# Changing a minibinder against a Bradyrhizobium glycosyltransferase 61 protein

The target is a glycosyltransferase 61 catalytic domain-containing protein from Bradyrhizobium, and the sequence used may be just one domain of it.

Target sequence: MAMELLAQQRGLLPLSFEGKPWMHEAGYRELMELPGLPVSYARIERLWVIDDLGLNSSWISRFKELRARVRGKTNAGGPSRVFLARGLTGAARELLNAPAIVELLAARGFTVVAPESLSPRAIAQSLASAKIVVSVEGSALNHAQFALPENAGVLVIQPPNQFNAFHKILFDLNGIRFGYVVAEPALSGFTVNPERLLRTLDLIEAELSNST

Starting 74-residue minibinder: MIIKVPKPDASDIKLMLKVRRILEKVLGPDGLHKVGVAVVQADISILLDPDVSEEELEELIRRLEENGIEYRFE

The two are predicted to dock like this:
């Protein structure tokens, strides 16, 4: 996305690596005003664009411009507490106790947002007023990168033996607080301790409540 | 138990990564599920599970001190 914005600003033809669009590509192109060739969302977030270019001021400016384009197409009135659910497909080794976690979070006023069932505009609208997001580490966090207001908070459930500092780096650019818990390995996936999740959430939310 | 690591400035990514590496060394890959971490405005708060042993806690403190990382209990 950021490199494609640069190509657009220079009148260059951006290249597509794949003929198959990812499920949200068209909707994000509309929100970001990038109607040319599809650039894989994974490519921009993945490693090449960020690792190769670093987080230089030009790249940061383009990221913030794309974010402003997405947020500018949202309205107030969305939920303040969001759990970003993964879809039901392809994730055999995932958060095995997700139903219990969702139930506990719902009791605390969280709205479940399932990106696979929504357009990018609807996802952005669901996140644009959020003060706090809980999500398993993964590409779904990229929706929060573009849609969360400044000074919000994110609590990441990290799969065992995986750490991704990239989301923290991007959240910092917009003053978004970051926390994590590490999941415990299980036979066919991983689980998270509900008490540790909720107590870590409380630490993040206490900071947010003290900010008017 | 909560250990709070004060942040000396607005940039906390390097401090968070240092703390994360120390936690990995102390708890190992199979013990990291014993902690929760919140990076808030004033500090990095480390929530320790009761299952963190006294020996693990002592090693954590030793490594924080070796790295010049201030901390307090809450």
């Amino acid at each position: 996305m950021a490199m494609e914005l640069l190509a657009q600003q220079r009148g260059l033809l951006p290249l597509s690596f794949e003929g198959k669009p990812w499920m949200h590509e068209a909707g994000y192109r509309e929100l970001m005003e990038l109607p040319g060739l599809p650039v894989s969302y994974a490519r921009i977030e993945r490693l090449w664009v960020i690792d190769d270019l670093g987080l230089n001021s030009s790249w940061i400016s383009r990221f913030k411009e794309l974010r402003a384009r997405v947020r500018g197409k949202t309205n107030a009135g969305g939920p303040s507490r969001v759990f970003l659910a993964r879809g039901l497909t392809g994730a055999a080794r995932e958060l095995l106790n997700a139903p219990a976690i969702v139930e506990l979070l719902a009791a605390r006023g969280f709205t479940v947002v399932a990106p696979e069932s929504l357009s990018p505009r609807a996802i952005a609208q669901s996140l644009a007023s959020a003060k706090i997001v809980v999500s398993v580490e993964g590409s779904a966090l990229n929706h929060a990168q573009f849609a969360l207001p400044e000074n919000a908070g994110v609590l990441v459930i990290q799969p065992p033996n995986q750490f991704n500092a990239f989301h923290k780096i991007l959240f910092d650019l917009n003053g978004i607080r970051f926390g994590y818990v590490v999941a415990e390995p299980a036979l066919s996936g991983f689980t998270v301790n509900p008490e540790r999740l909720l107590r870590t959430l409380d630490l993040i939310e206490a900071e947010l409540s003290n900010s008017t | 138990m909560i250990i709070k690591v004060p942040k000396p400035d607005a940039s906390d990514i390097k401090l968070m990564l240092k703390v994360r590496r120390i936690l990995e060394k102390v708890l190992g890959p199979d013990g990291l599920h014993k902690v929760g971490v919140a990076v808030v405005q004033a500090d990095i708060s480390i929530l320790l599970d009761p299952d963190v042993s006294e020996e693990e806690l002592e090693e954590l403190i030793r490594r924080l001190e070796e790295n010049g990382i201030e901390y307090r209990f809450e």

The target's site included a strand from Arg177 to Val182, with Phe163, Lys168 and Ile169 on one side and a helix bearing Arg196, Arg199, Leu203 and Glu207 on the other. The binder paired its second strand with the target's strand and laid its first helix alongside.

Every structure and outcome here was computed, and none was measured in an assay. Each trial was made from the running best and compared with it. Changes always refer to binder residues.

## Trial 1: R20P and V39A

Together, R20P and V39A were predicted to weaken binding greatly. Arg20, in the first helix, had hydrogen-bonded to target Gln158 and rested against target Phe163 and Tyr180. Val39, in the second strand, had touched target Lys168. The variant could not be placed reliably on the target. Proline may have disrupted the helix, but the two effects could not be separated.

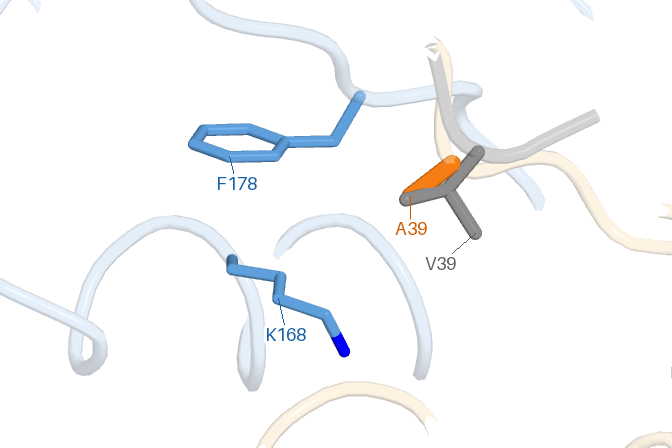
V39A near target Lys168 and Phe178, with the old side chain gray, the new one orange and target residues blue. Here and below, any dashes link polar atoms that lie close in one sampled model; the text follows the consensus of the predictions, so the two can differ.

## Trial 2: I2W and V35D

When introduced together, I2W and V35D sharply impaired predicted binding. Ile2, in the first strand, had only grazed target Leu203, and Val35, in the second, had brushed target Val181, Val182 and Arg196. No dependable complex emerged, leaving open whether the added bulk, the charge or both were responsible.

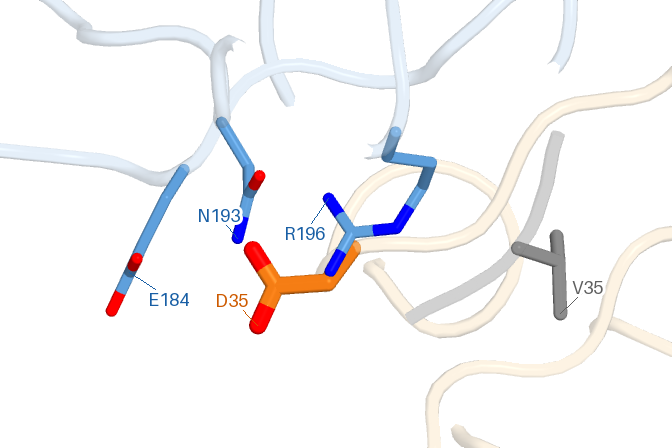
V35D laid onto the earlier design's pose, near target Glu184, Asn193 and Arg196.

## Trial 3: R20Y

The R20Y change increased predicted affinity and became the running best. Tyrosine gave up the hydrogen bond to target Gln158 but stayed against target Phe163 and Tyr180, while binder Met16 also reached Tyr180. An aromatic ring probably suited these aromatic neighbors better than a flexible, charged chain.

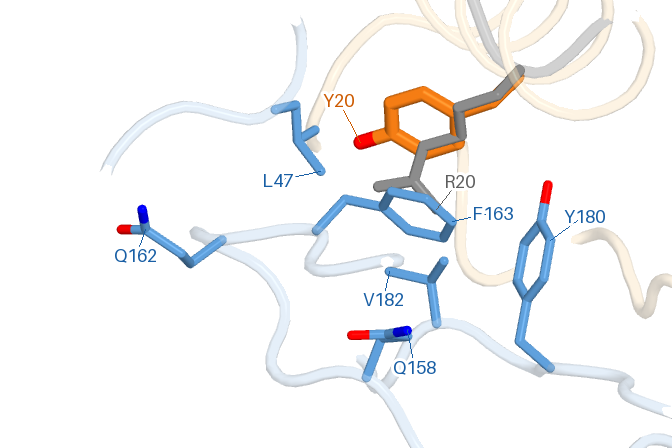
R20Y among target Leu47, Gln158, Gln162, Phe163, Tyr180 and Val182.

## Trial 4: K14E and Q41K

The variant with K14E and Q41K was expected to bind about as well, so neither was kept. Helix position 14 had no lasting target contact with either charge. Loop position 41 hydrogen-bonded to target Glu207 through the backbone, which lysine preserved.

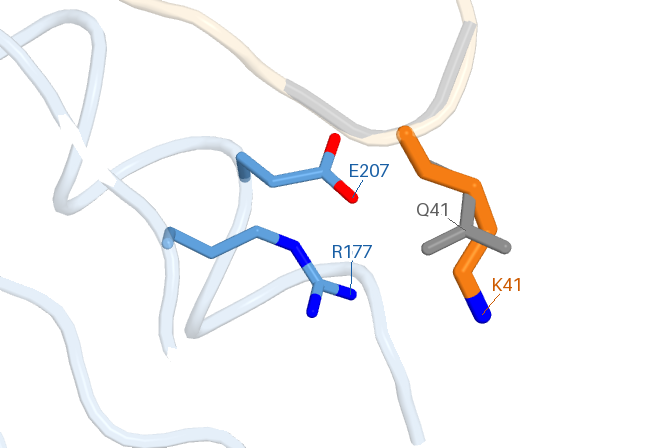
Q41K near target Arg177 and Glu207.

## Trial 5: V39Y

V39Y was modelled as binding far worse. Tyrosine kept the backbone pairing with target Phe178 and added packing against Phe178 and Tyr180. However, target Lys168 lost its salt bridge with binder Asp12 and its contact with binder Ile13. The larger ring may have crowded these partners away.

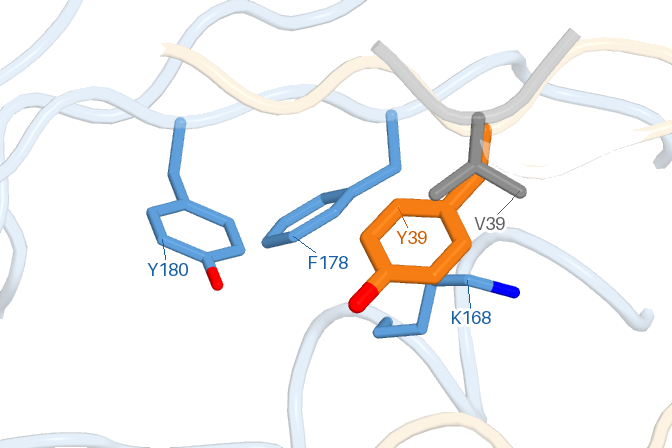
V39Y beside target Lys168, Phe178 and Tyr180.

## Trial 6: G36A

For G36A, predicted affinity fell steeply. Gly36, in the second strand, had lightly touched the target, whereas alanine pressed against target Val181 and Thr200. Binder Met16 lost target Tyr180, and binder Lys34 lost a backbone hydrogen bond to target Arg196. Even a methyl group seemed too much for this space.

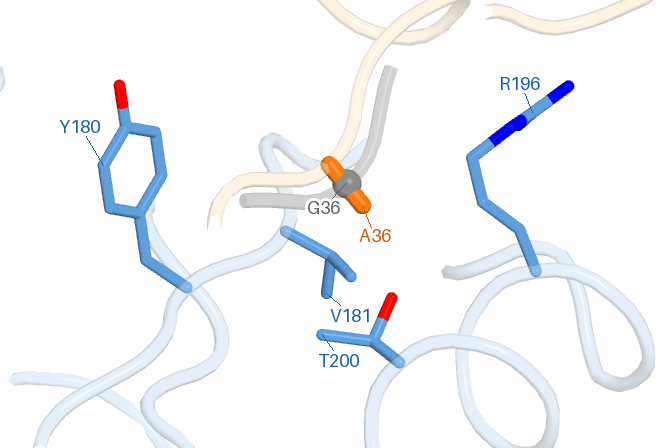
G36A among target Tyr180, Val181, Arg196 and Thr200.

## Trial 7: Y20F and A38H

Introducing Y20F and A38H severely impaired predicted binding, and no trustworthy arrangement was found. Y20F removed only a hydroxyl beside target Phe163 and Tyr180. A38H put a ring where a small strand residue had met target Leu203. Crowding there was plausible, but neither change was tested alone.

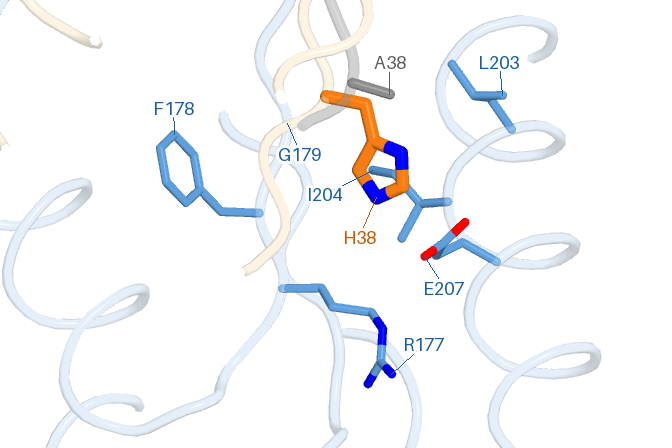
A38H near target Arg177, Phe178, Gly179, Leu203, Ile204 and Glu207.

## Trial 8: Y20L

The Y20L change greatly decreased computed affinity. Leucine still touched target Phe163 and Tyr180, but binder Met16 no longer reached Tyr180. Hydrophobicity alone apparently could not replace tyrosine's broad, flat ring.

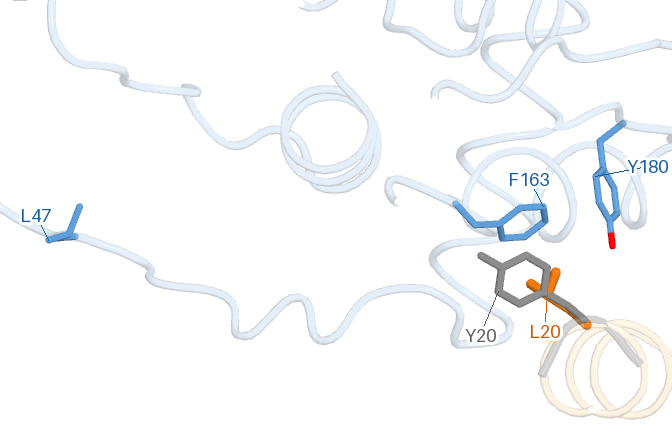
Y20L near target Leu47, Phe163 and Tyr180.

## Trial 9: Y20M

The Y20M variant was predicted to bind far worse. Methionine likewise met both target rings, and binder Met16 again lost target Tyr180. A longer, more flexible chain did not compensate, which supported a role for tyrosine's shape.

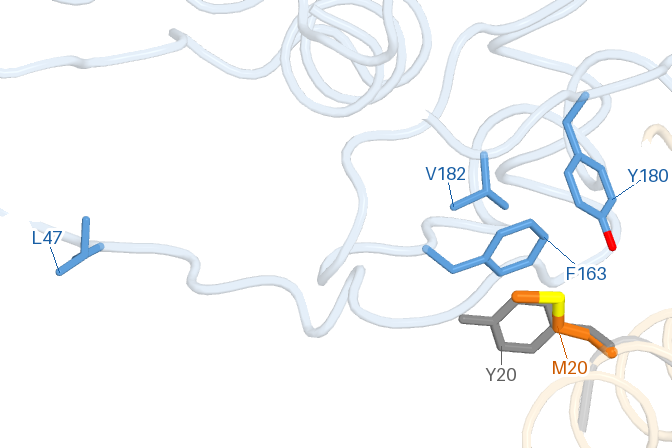
Y20M near target Leu47, Phe163, Tyr180 and Val182.

## Trial 10: L47K

L47K was expected to bind much more weakly. Leu47, in the binder's third strand, had rested on target Arg199, whereas lysine only skimmed Arg199 and Leu203. Lost packing and a positive charge near target Arg196 and Arg199 probably outweighed a new salt bridge from binder Lys4 to target Glu207.

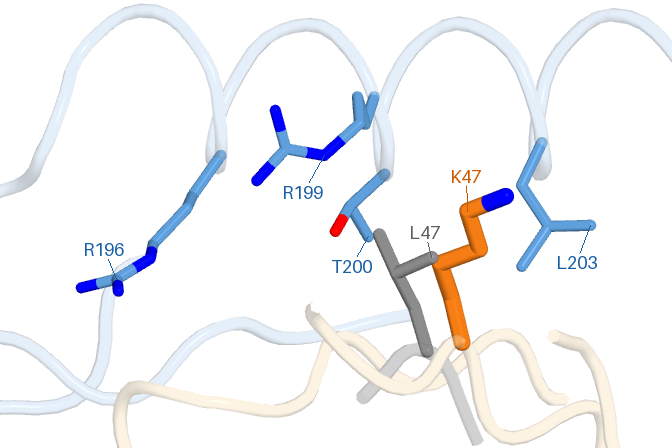
L47K near target Arg196, Arg199, Thr200 and Leu203.

## Trial 11: V40L

With V40L, predicted affinity rose, and the change joined Tyr20 in the running best. This loop position lay against target Glu207 before and after, and binder Leu47 gained contact with target Arg196. Leucine's extra reach may have improved the fit against the target helix, although the contacts changed too little to settle this.

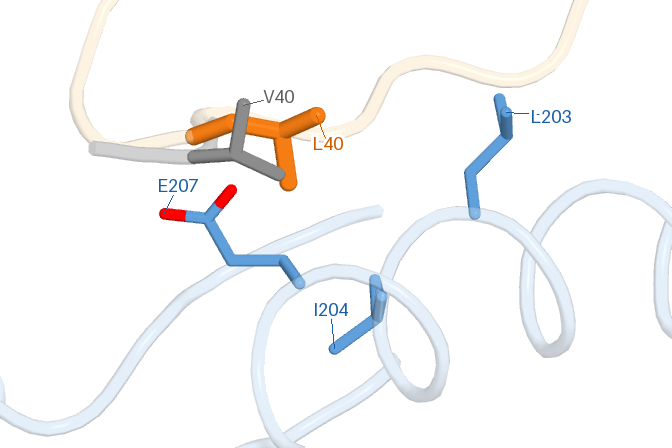
V40L beside target Leu203, Ile204 and Glu207.

## Trial 12: Q41K

Introduced alone, Q41K had little effect on predicted binding and was not kept. Lysine lost glutamine's hydrogen bond to target Arg177 but retained the backbone bond to target Glu207, suggesting that the side-chain bond contributed little.

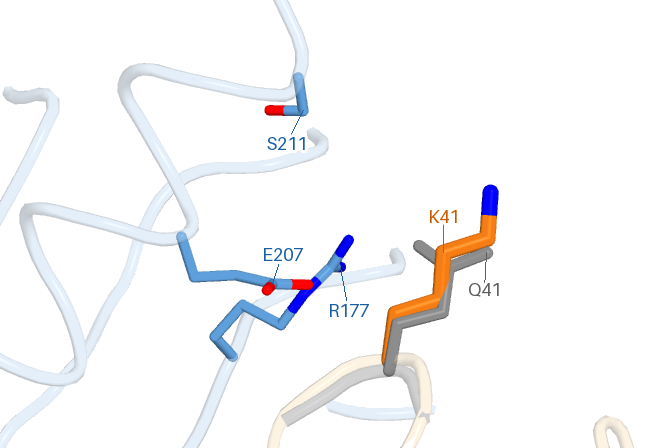
Q41K near target Arg177, Glu207 and Ser211.

## Trial 13: Y20A and L40Q

Combining Y20A and L40Q decreased modelled affinity. Ala20 touched target Phe163 but no longer Tyr180, and binder Asp12 lost its salt bridge to target Lys168. Gln40 stayed against target Glu207 and hydrogen-bonded to the backbone of target Leu203. Losing the ring fitted the earlier results at position 20, but glutamine's share was unknown.

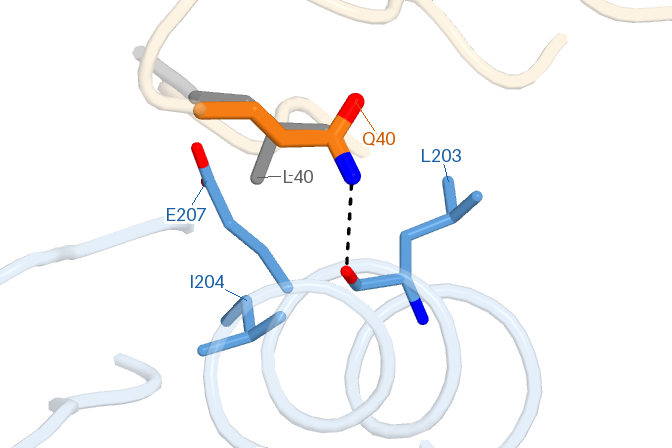
L40Q beside target Leu203, Ile204 and Glu207.

## Trial 14: V35Q and V39Y

The variant with V35Q and V39Y was predicted to bind worse. Gln35 turned glancing contacts into packing and hydrogen bonds with target Tyr180 and Val182. Tyr39 again spread onto target Phe178 and Tyr180, while binder Met16 lost both and binder Ile13 lost target Lys168. Crowding by Tyr39 remained plausible. The drop was smaller than in trial 5, but the running best had changed, so Gln35 could not be credited.

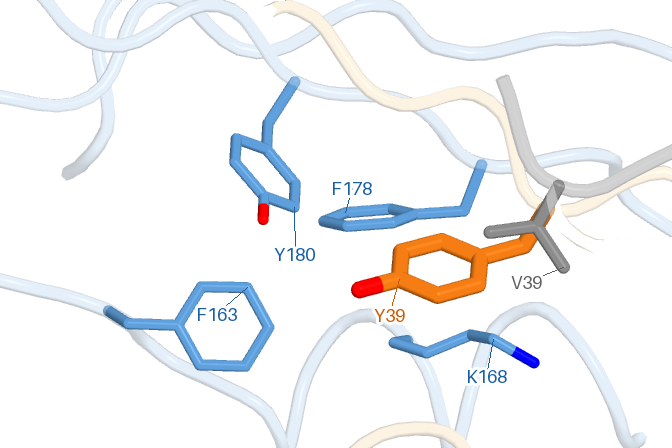
V39Y among target Phe163, Lys168, Phe178 and Tyr180.

## Trial 15: A10D

A10D was expected to bind about equally well and was not retained. Neither residue made a persistent target contact from this loop, which probably explained why the charge mattered little.

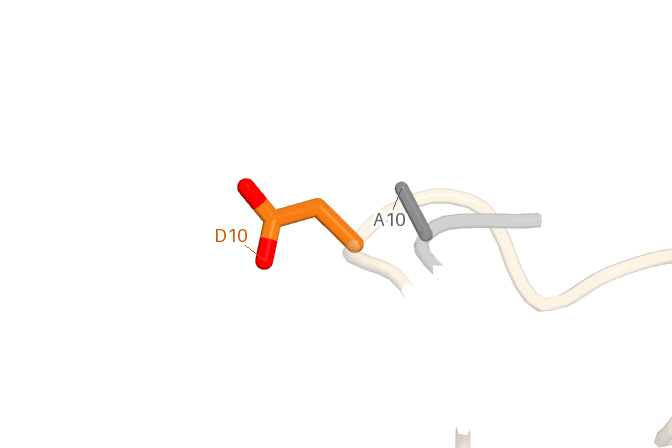
A10D, with no target residue close enough to be drawn.

## Trial 16: Y20D and L40F

For Y20D with L40F, predicted affinity dropped sharply. Asp20 kept touching target Phe163, hydrogen-bonded to target Tyr180 and formed a salt bridge with target Lys168, which lost binder Asp12 and Ile13. Phe40 extended beyond target Glu207 to Arg177, Leu203 and Ile204. An acid probably suited the aromatic patch poorly, though the bulk of Phe40 could also have contributed.

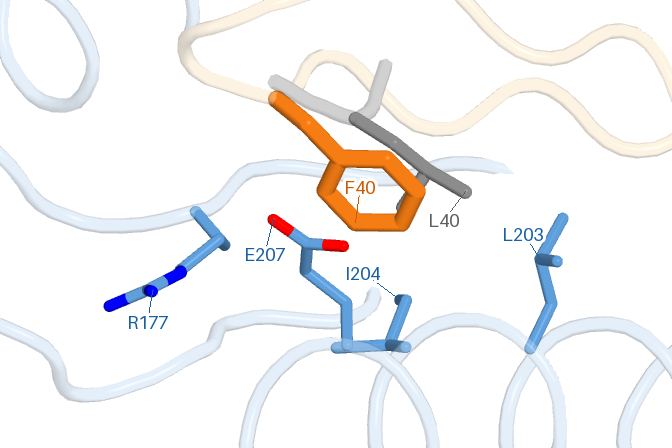
L40F among target Arg177, Leu203, Ile204 and Glu207.

## Trial 17: I13L and L47D

Introducing I13L and L47D improved predicted binding, and both entered the running best. Leu13, in the first helix, kept contact with target Ile169 but released target Lys168. Where Leu47 had simply packed against target Arg196 and Arg199, aspartate formed salt bridges with both and added a backbone hydrogen bond to Arg196. Charge pairing would fit lysine's poor showing here, but Asp47 was never tested without Leu13.

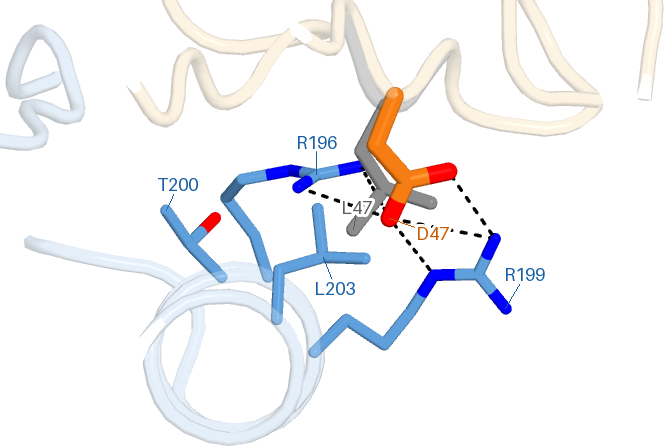
L47D near target Arg196, Arg199, Thr200 and Leu203.

## Trial 18: Q41K

In this background, Q41K left computed affinity essentially unchanged and was not kept. The backbone hydrogen bond to target Glu207 persisted, again suggesting that either side chain served.

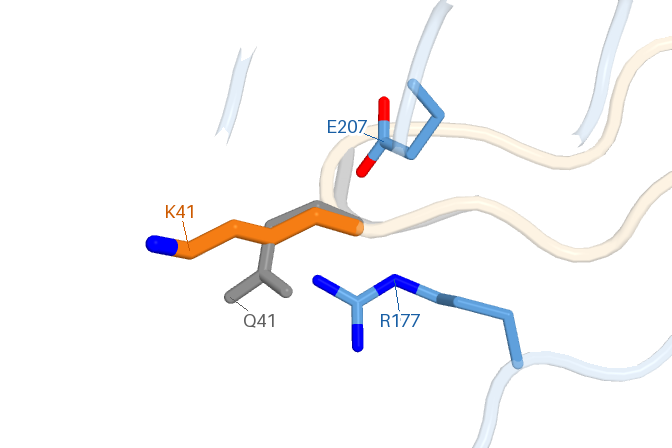
Q41K beside target Arg177 and Glu207.

## The overall best design

The best design came from trial 17 and carried I13L, R20Y, V40L and L47D. It was predicted to bind far better than the start, with a confidently modelled interface.

Final sequence: MIIKVPKPDASDLKLMLKVYRILEKVLGPDGLHKVGVAVLQADISIDLDPDVSEEELEELIRRLEENGIEYRFE

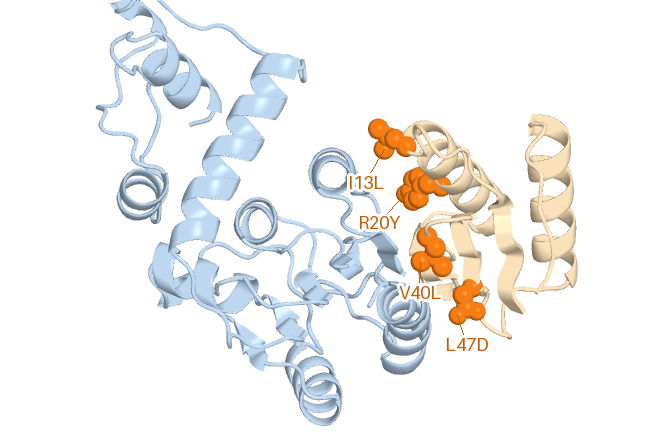
The whole final complex, with the target pale blue, the binder pale orange and side chains that differ from the start as orange spheres.

## What this target wants from a binder

The predictions favored a binder strand whose Val37 and Val39 paired through the backbone with target Tyr180 and Phe178. They favored keeping that strand compact, with glycine at 36, valine at 39 and, less certainly, alanine at 38. Alanine at 36 and tyrosine at 39 added contacts yet weakened predicted binding.

On the binder's helix, the predictions favored tyrosine at 20 against target Phe163 and Tyr180, over arginine, leucine or methionine. Binder Met16 packed alongside, Leu13 met target Ile169, and Asp12 paired with target Lys168.

Facing the target's helix, the predictions favored leucine at binder position 40 against Glu207. Near target Arg196 and Arg199, they favored avoiding lysine at 47 and, as part of a double change, placing aspartate there beside binder Asp49. Binder positions 10, 14 and 41 tolerated the changes tried but offered no predicted gain.